Interviewer: The target is a bacterial DUF4304 domain-containing protein: MDFERIRERMAEYLTGQGIDAMCAYPDQRRLRRTGAVAAVSLRACQGGPGGFQDYLGERYDQESGRWQELYGRKMMLTFGLDLYAPQPGGGAEIQTAFDRMVQALRQDGPPGLRLVELSCGETEFDQEAGLYRRSVEAVCQGYLYAVTEGDGAFLDFIVRGERQI

The starting minibinder is: RLRNGLSEEEVQEILSRRMQEFMEEFRKTKDPKAAERFFEELEEFAEEFPDYLEELPEVSALFNFFKFMVELVYPMFKRIAAR

Backbone model:
């Protein structure tokens, strides 16, 4: 699992839920083809210690038959999910996309993260871009775990919406 | 004011691509010392783009996310190496 791609994973989740999303500012051709597009960014990352030196404990993995050590931290991630849509009709397209986004994030949340808060501004015309725009922000919680076997073999990073231990 | 002439999005893409490349190599080799190279890559980025980190919160947020990952891994490998 590619946690270094956390923004892209959010965009992929939204796209799979029917909200066109990308980690870049959308161009006019894409907007005319699809209507509203969400621009995904990471606006804040805040974390704290999980335990002593981030050690959270050990667990027995039934599949491998081995003990695994867990090191982890709670994190709060703030995503920018600004919606853009072209003229004409952009306000309605933004509203439709926003409604789907709210459902997608509240129903299942992004994979490995739990939605804490979703907020938005009013839909405005962005004169510099020539587009309708709505600012959207999602605060998500997760736990980032590093998992090792007791002999020092690194297994992977895991993101979960809940503490694993 | 931003001296490299790159957009915020271009710098975020550079950082993301560098981190993706390191994480791919890290997962393949499982070399405990890769965390040192990962940390060095973040330090090099900070030296190359200091004004972006200071002035643009979204660049700083992404950098801090990757730093968070490195900080989690590095003490773990030092503890294991000491065994």
């Amino acid at each position: 699992m590619d946690f270094e791609r956390i923004r892209e994973r959010m965009a992929e989740y939204l796209t799979g839920q029917g909200i066109d999303a990308m980690c870049a500012y959308p161009d006019q051709r894409r907007l005319r083809r699809t209507g509203a597009v969400a621009a995904v960014s990471l606006r804040a990352c805040q974390g704290g210690p999980g335990g002593f030196q981030d050690y959270l404990g050990e667990r027995y993995d039934q599949e491998s038959g081995r003990w695994q050590e867990l090191y982890g931290r709670k994190m709060m991630l703030t995503f920018g999910l600004d919606l853009y849509a072209p003229q004409p009709g952009g306000g309605a397209e933004i509203q439709t996309a926003f409604d789907r986004m709210v459902q997608a994030l509240r129903q299942d949340g992004p994979p490995g993260l739990r939605l804490v808060e979703l907020s938005c501004g009013e839909t405005e015309f962005d004169q510099e871009a020539g587009l309708y725009r709505r600012s959207v922000e999602a605060v998500c919680q997760g736990y980032l775990y590093a998992v090792t076997e007791g002999d020092g073999a690194f297994l992977d990073f895991i993101v979960r919406g809940e503490r694993q231990i | 004011r931003l001296r490299n002439g790159l957009s915020e999005e271009e710098v975020q893409e550079i950082l993301s691509r560098r981190m993706q490349e390191f994480m791919e190599e890290f997962r393949k080799t499982k070399d405990p010392k890769a965390a040192e190279r990962f940390f060095e890559e973040l330090e090099e980025f900070a030296e190359e783009f200091p004004d972006y980190l200071e002035e643009l919160p979204e660049v700083s947020a992404l950098f801090n996310f990757f730093k968070f990952m490195v900080e989690l891994v590095y003490p773990m490998f030092k503890r294991i190496a000491a065994r």

Designer: All structures and changes in binding described here are predicted, not measured.

Interviewer: What does Phe68Glu do in the binder's helix 4?

Designer: It is predicted to be harmless, but brings no gain and is not kept. Glutamate gives up the ring's contacts with target Met75 and Leu144, and its salt bridge to target Arg73 may compensate.

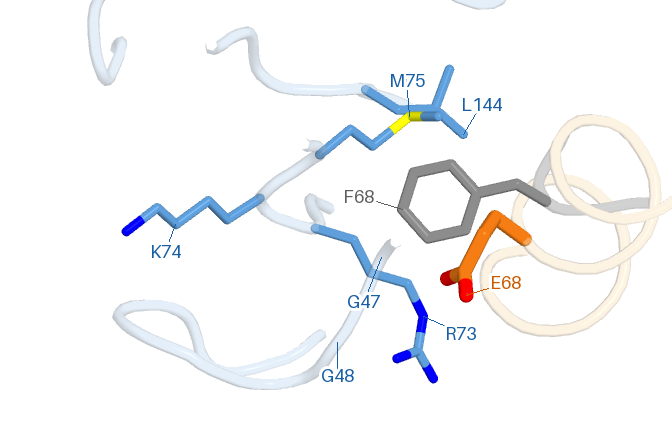
Phe68Glu, with the old side chain gray, the new one orange, and target residues including Arg73, Met75 and Leu144 blue. Each close-up shows one of several predicted models, with close polar atoms joined by dashes; some don't hold up in repeat predictions, and the text doesn't count them.

Interviewer: And Val73Phe, on the same helix?

Designer: That is expected to reduce affinity. Either side chain meets target Phe157, but binder Phe65 loses target Ile6, and binder Leu72 loses target Ala146. The added bulk may displace the helix.

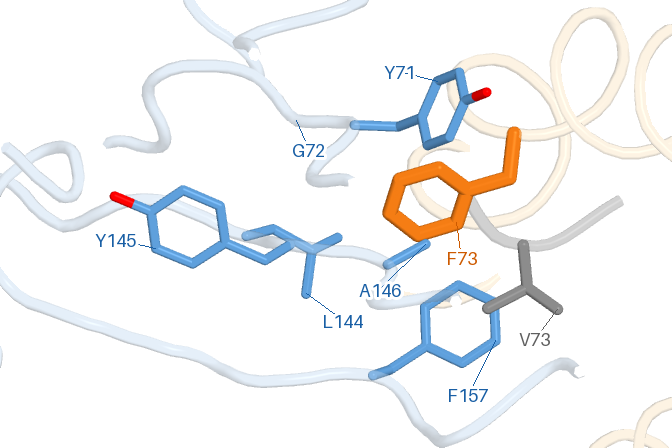
Val73Phe with target Leu144, Ala146 and Phe157.

Interviewer: What about Phe66Asp/Phe68Gln/Glu71Lys?

Designer: The combination is predicted to be very harmful. The variant cannot be placed reliably, so its contacts are unknown. Removing the rings and reversing the charge that pairs with target Arg73 could both contribute.

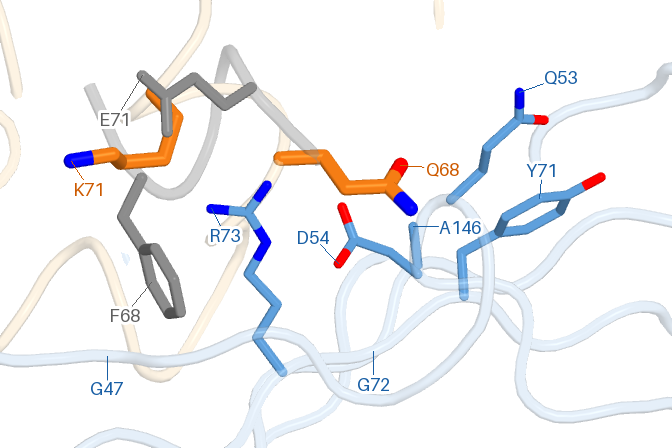
Phe68Gln/Glu71Lys overlaid on the earlier design's pose, with target Gly47, Tyr71 and Arg73.

Interviewer: How does Met19Gln fare, in helix 1?

Designer: It is expected to enhance affinity, giving the best design so far. Methionine has no steady partner, whereas glutamine's amide hydrogen-bonds to the backbone of target Phe3. Binder Phe22 also gains contact with target Phe157, which may help.

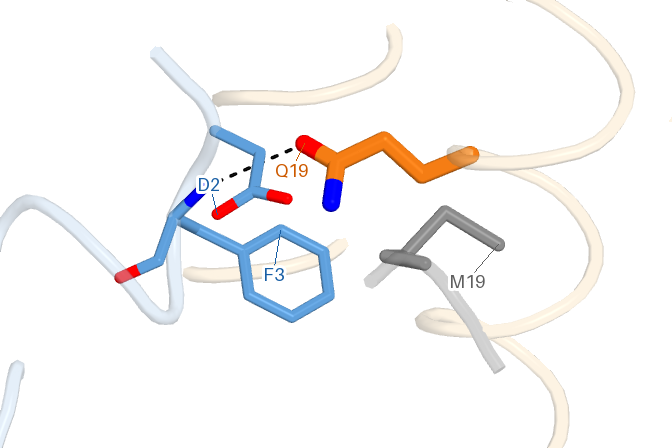
Met19Gln with target Asp2 and Phe3.

Interviewer: On that design, what does Phe65Tyr do?

Designer: This helix 4 mutation is predicted to be harmful. Tyrosine keeps target Phe3, Ile6, Cys45 and Met75 and hydrogen-bonds to the target's Met1 backbone, but loses its Asp2 and Leu144. Binder Gln19's bond also disappears. A hydroxyl may sit awkwardly in this largely nonpolar patch.

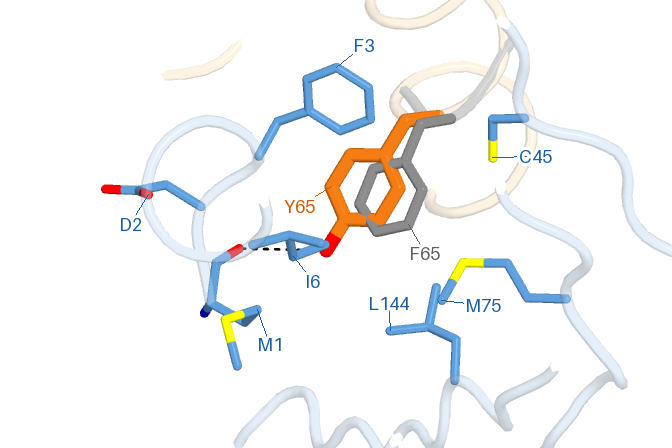
Phe65Tyr with target Met1, Phe3, Ile6 and Met75.

Interviewer: And Phe26Met, in helix 1?

Designer: It is expected to enhance affinity greatly, and is carried forward. Methionine still rests against target Phe154. Its flexibility may let neighbors settle closer: binder Arg27 gains a hydrogen bond to the backbone of target Leu155, and binder Lys30 a salt bridge to target Asp151.

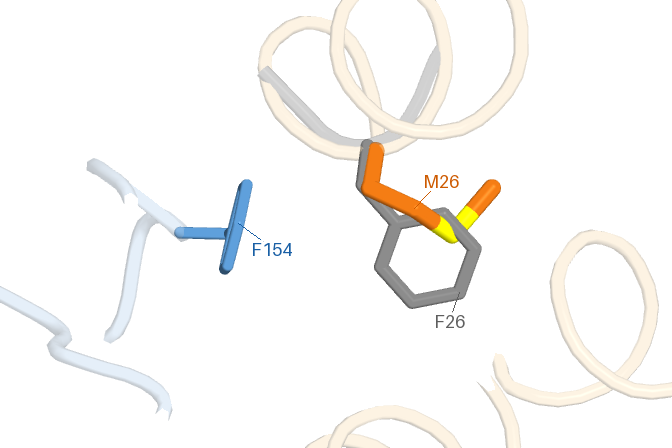
Phe26Met with target Phe154.

Interviewer: What happens with Met69Gln, in helix 4?

Designer: Reduced affinity is expected. Contact with target Phe157 persists, but binder Ser16 and Gln19 lose their hydrogen bonds to the target. A polar amide probably suits that aromatic neighbor less than methionine does.

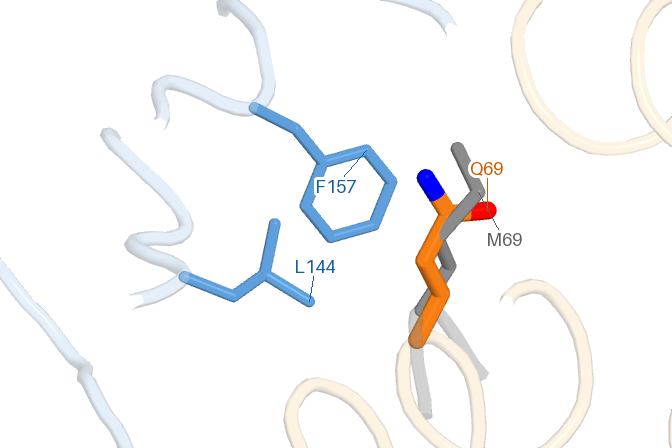
Met69Gln with target Leu144 and Phe157.

Interviewer: How about Arg27Tyr/Ala61Trp/Asn64Thr?

Designer: Together they are predicted to be harmful. Tyrosine replaces the salt bridge to target Asp156 with a hydrogen bond. In helix 4, tryptophan reaches target Ile6, Met75 and Leu77 but leaves target Arg43 and Ala44, while residue 64 still only grazes target Cys45. No mutation can be blamed alone.

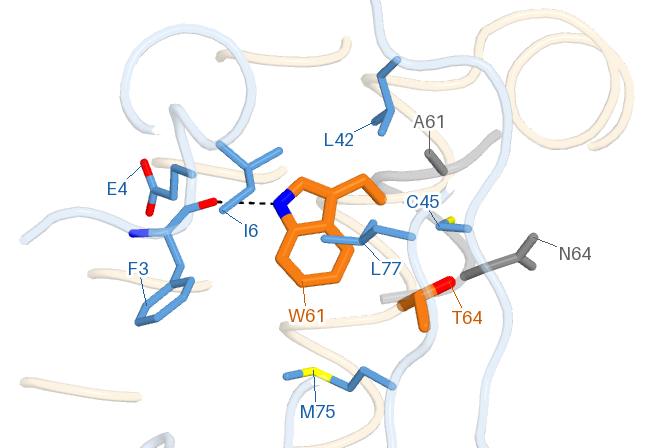
Ala61Trp/Asn64Thr with target Phe3, Leu42, Cys45 and Leu77.

Interviewer: And Lys30Arg/Met69Val/Met76Phe?

Designer: This set is expected to reduce affinity sharply. Arginine, in a binder loop, loses lysine's bonds to target Asp151. Valine no longer reaches target Phe157, and phenylalanine loses target Phe154. Any of these losses could matter.

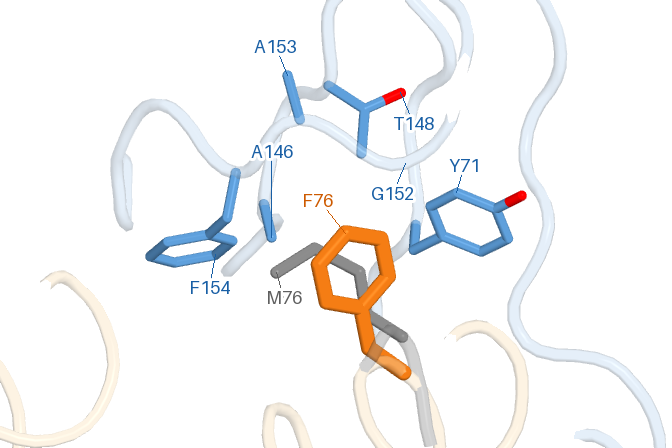
Met76Phe with target Tyr71, Thr148 and Phe154.

Interviewer: What comes of Leu62Gln/Phe68Leu/Leu72Ile, all in helix 4?

Designer: They are predicted to be helpful, and join the best design so far. Residue 62 stays against target Phe3, leucine picks up target Arg73, Met75 and Leu144, and isoleucine adds target Tyr71. A closer fit along these strands may outweigh the loss of binder Gln19's bond to the target backbone, though the trial doesn't separate the mutations.

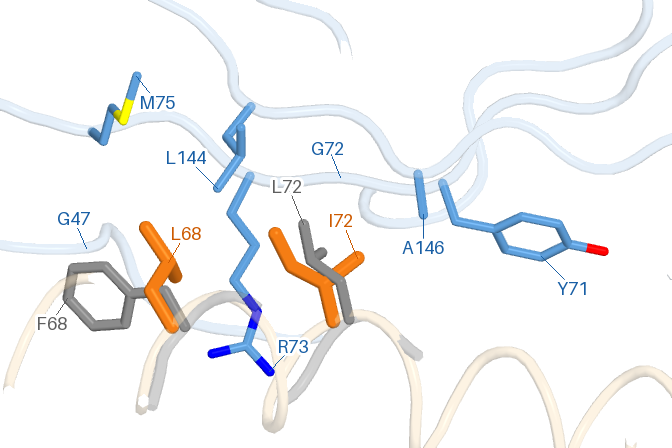
Phe68Leu/Leu72Ile with target Tyr71, Arg73, Met75 and Leu144.

Interviewer: What about Met26Ile/Ala61Phe/Met76Phe?

Designer: That combination is expected to reduce affinity. Isoleucine keeps target Phe154 and the ring at 61 reaches target Leu77, but the ring at 76 loses target Phe154. Salt bridges to target Asp151 and Asp156 also disappear, suggesting a shift in how the binder sits.

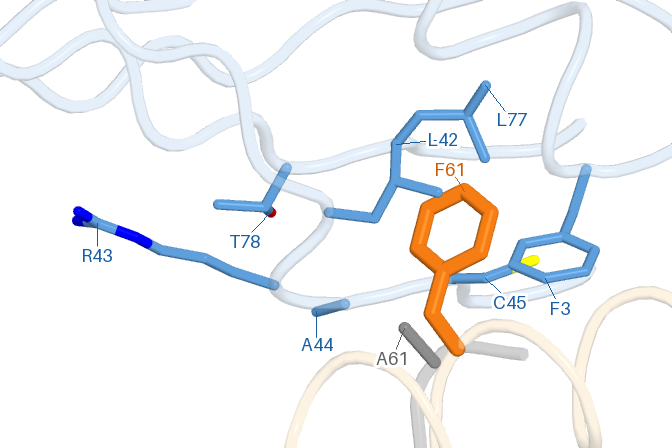
Ala61Phe with target Phe3, Leu42, Cys45 and Leu77.

Interviewer: And Ala61Ile alone?

Designer: It is predicted to be very harmful. Isoleucine retains alanine's partners and adds target Leu42, but binder Pro57 loses target Arg43, and binder Glu58 loses target Ser41. The branched side chain may wedge the helix away from the strand.

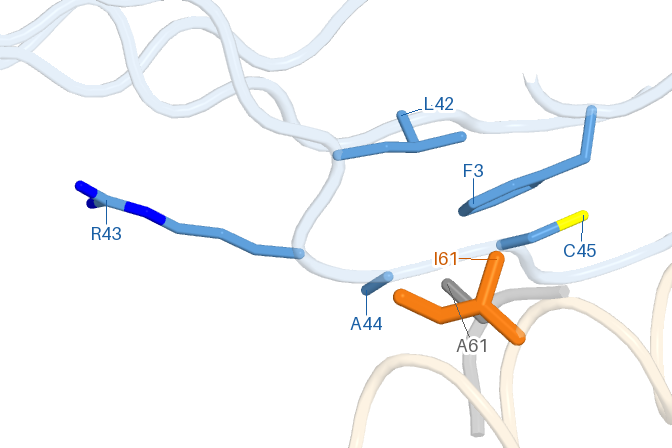
Ala61Ile with target Phe3, Leu42, Arg43 and Ala44.

Interviewer: What does Glu58Pro do?

Designer: Proline is predicted to be harmless, with no gain, so glutamate stays. The hydrogen bond to target Ser41 goes, and proline only brushes target Phe3 and Leu42. That bond seems dispensable, and proline is often tolerated near the start of a helix.

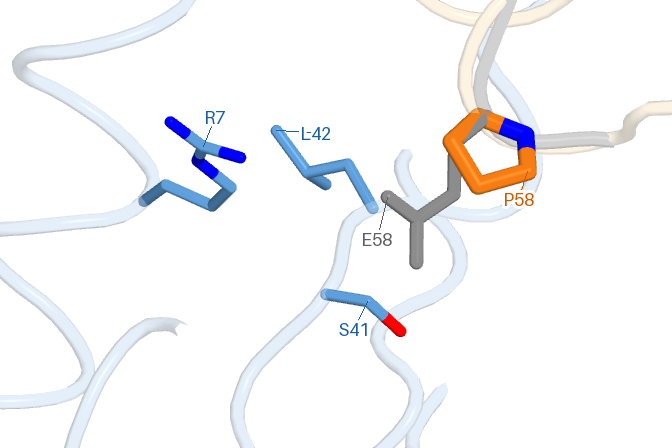
Glu58Pro with target Arg7, Ser41 and Leu42.

Interviewer: How does Ala61Val fare?

Designer: It is expected to reduce affinity. Valine adds target Leu42 and Cys45, while binder Glu58 changes partners and binder Phe22 loses target Phe157. Even modest extra bulk here appears to disturb the wider fit.

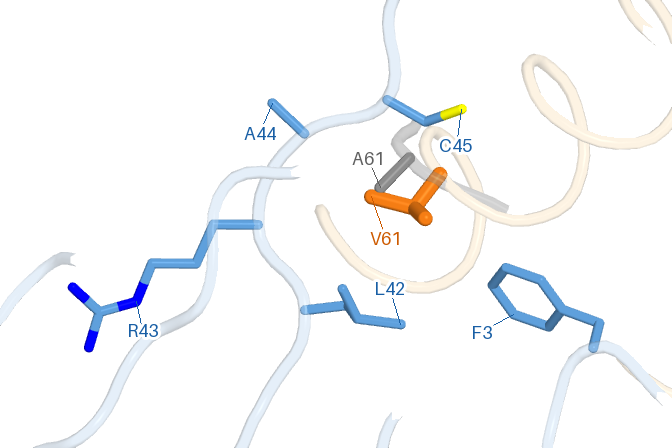
Ala61Val with target Phe3, Leu42, Ala44 and Cys45.

Interviewer: And Glu58Thr/Ala61Trp/Met69Arg?

Designer: These are predicted to be harmful together. Threonine loses target Ser41, while tryptophan and arginine hydrogen-bond to the backbones of target Ala44 and Met1, respectively. Binder Phe65 loses target Phe3, and binder Lys30 its salt bridge, so the new contacts may come at the expense of better ones.

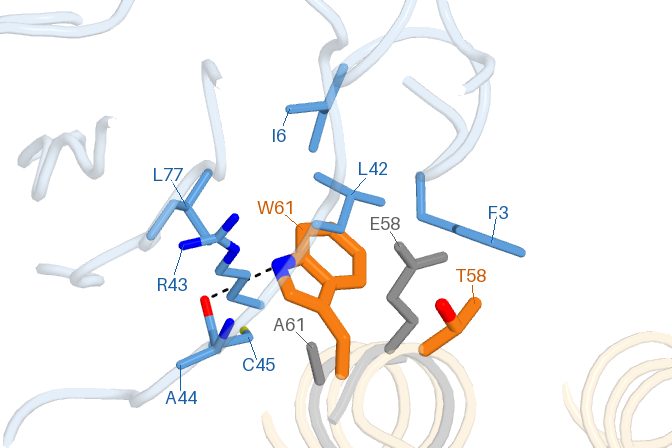
Glu58Thr/Ala61Trp with target Phe3, Leu42, Ala44 and Leu77.

Interviewer: Which design is best overall?

Designer: The one carrying Met19Gln/Phe26Met/Leu62Gln/Phe68Leu/Leu72Ile, which together are expected to enhance affinity greatly over the start: RLRNGLSEEEVQEILSRRQQEFMEEMRKTKDPKAAERFFEELEEFAEEFPDYLEELPEVSAQFNFFKLMVEIVYPMFKRIAAR

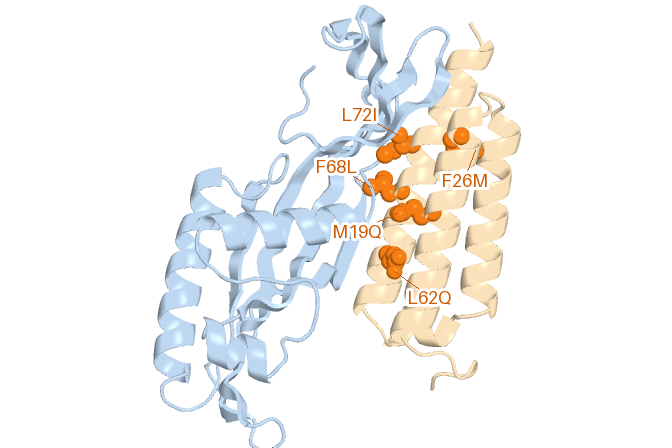
The final complex, with the target pale blue, the binder pale orange, and side chains that differ from the start as orange spheres.

Interviewer: What does this target want from a binder?

Designer: The predictions favor a nonpolar face on helix 4. Binder Phe65 sits against target Phe3, Ile6 and Met75, binder Leu68 and Ile72 against target Leu144, binder Met69 and Val73 against target Phe157, and binder Met76 against target Tyr71 and Phe154. Position 68 also tolerates glutamate beside target Arg73.

On helix 1, they favor flexible methionine at 26 against target Phe154, and glutamine at 19, although its hydrogen bond does not persist. Positive side chains at binder 27 and 30 pair with target Asp156 and Asp151, though neither position is varied alone.

They favor keeping alanine at binder 61, since every variant with a larger residue there fares worse. They also argue against phenylalanine at 73, tyrosine at 65 and glutamine at 69. Extra bulk or polarity at these positions tends to cost contacts elsewhere.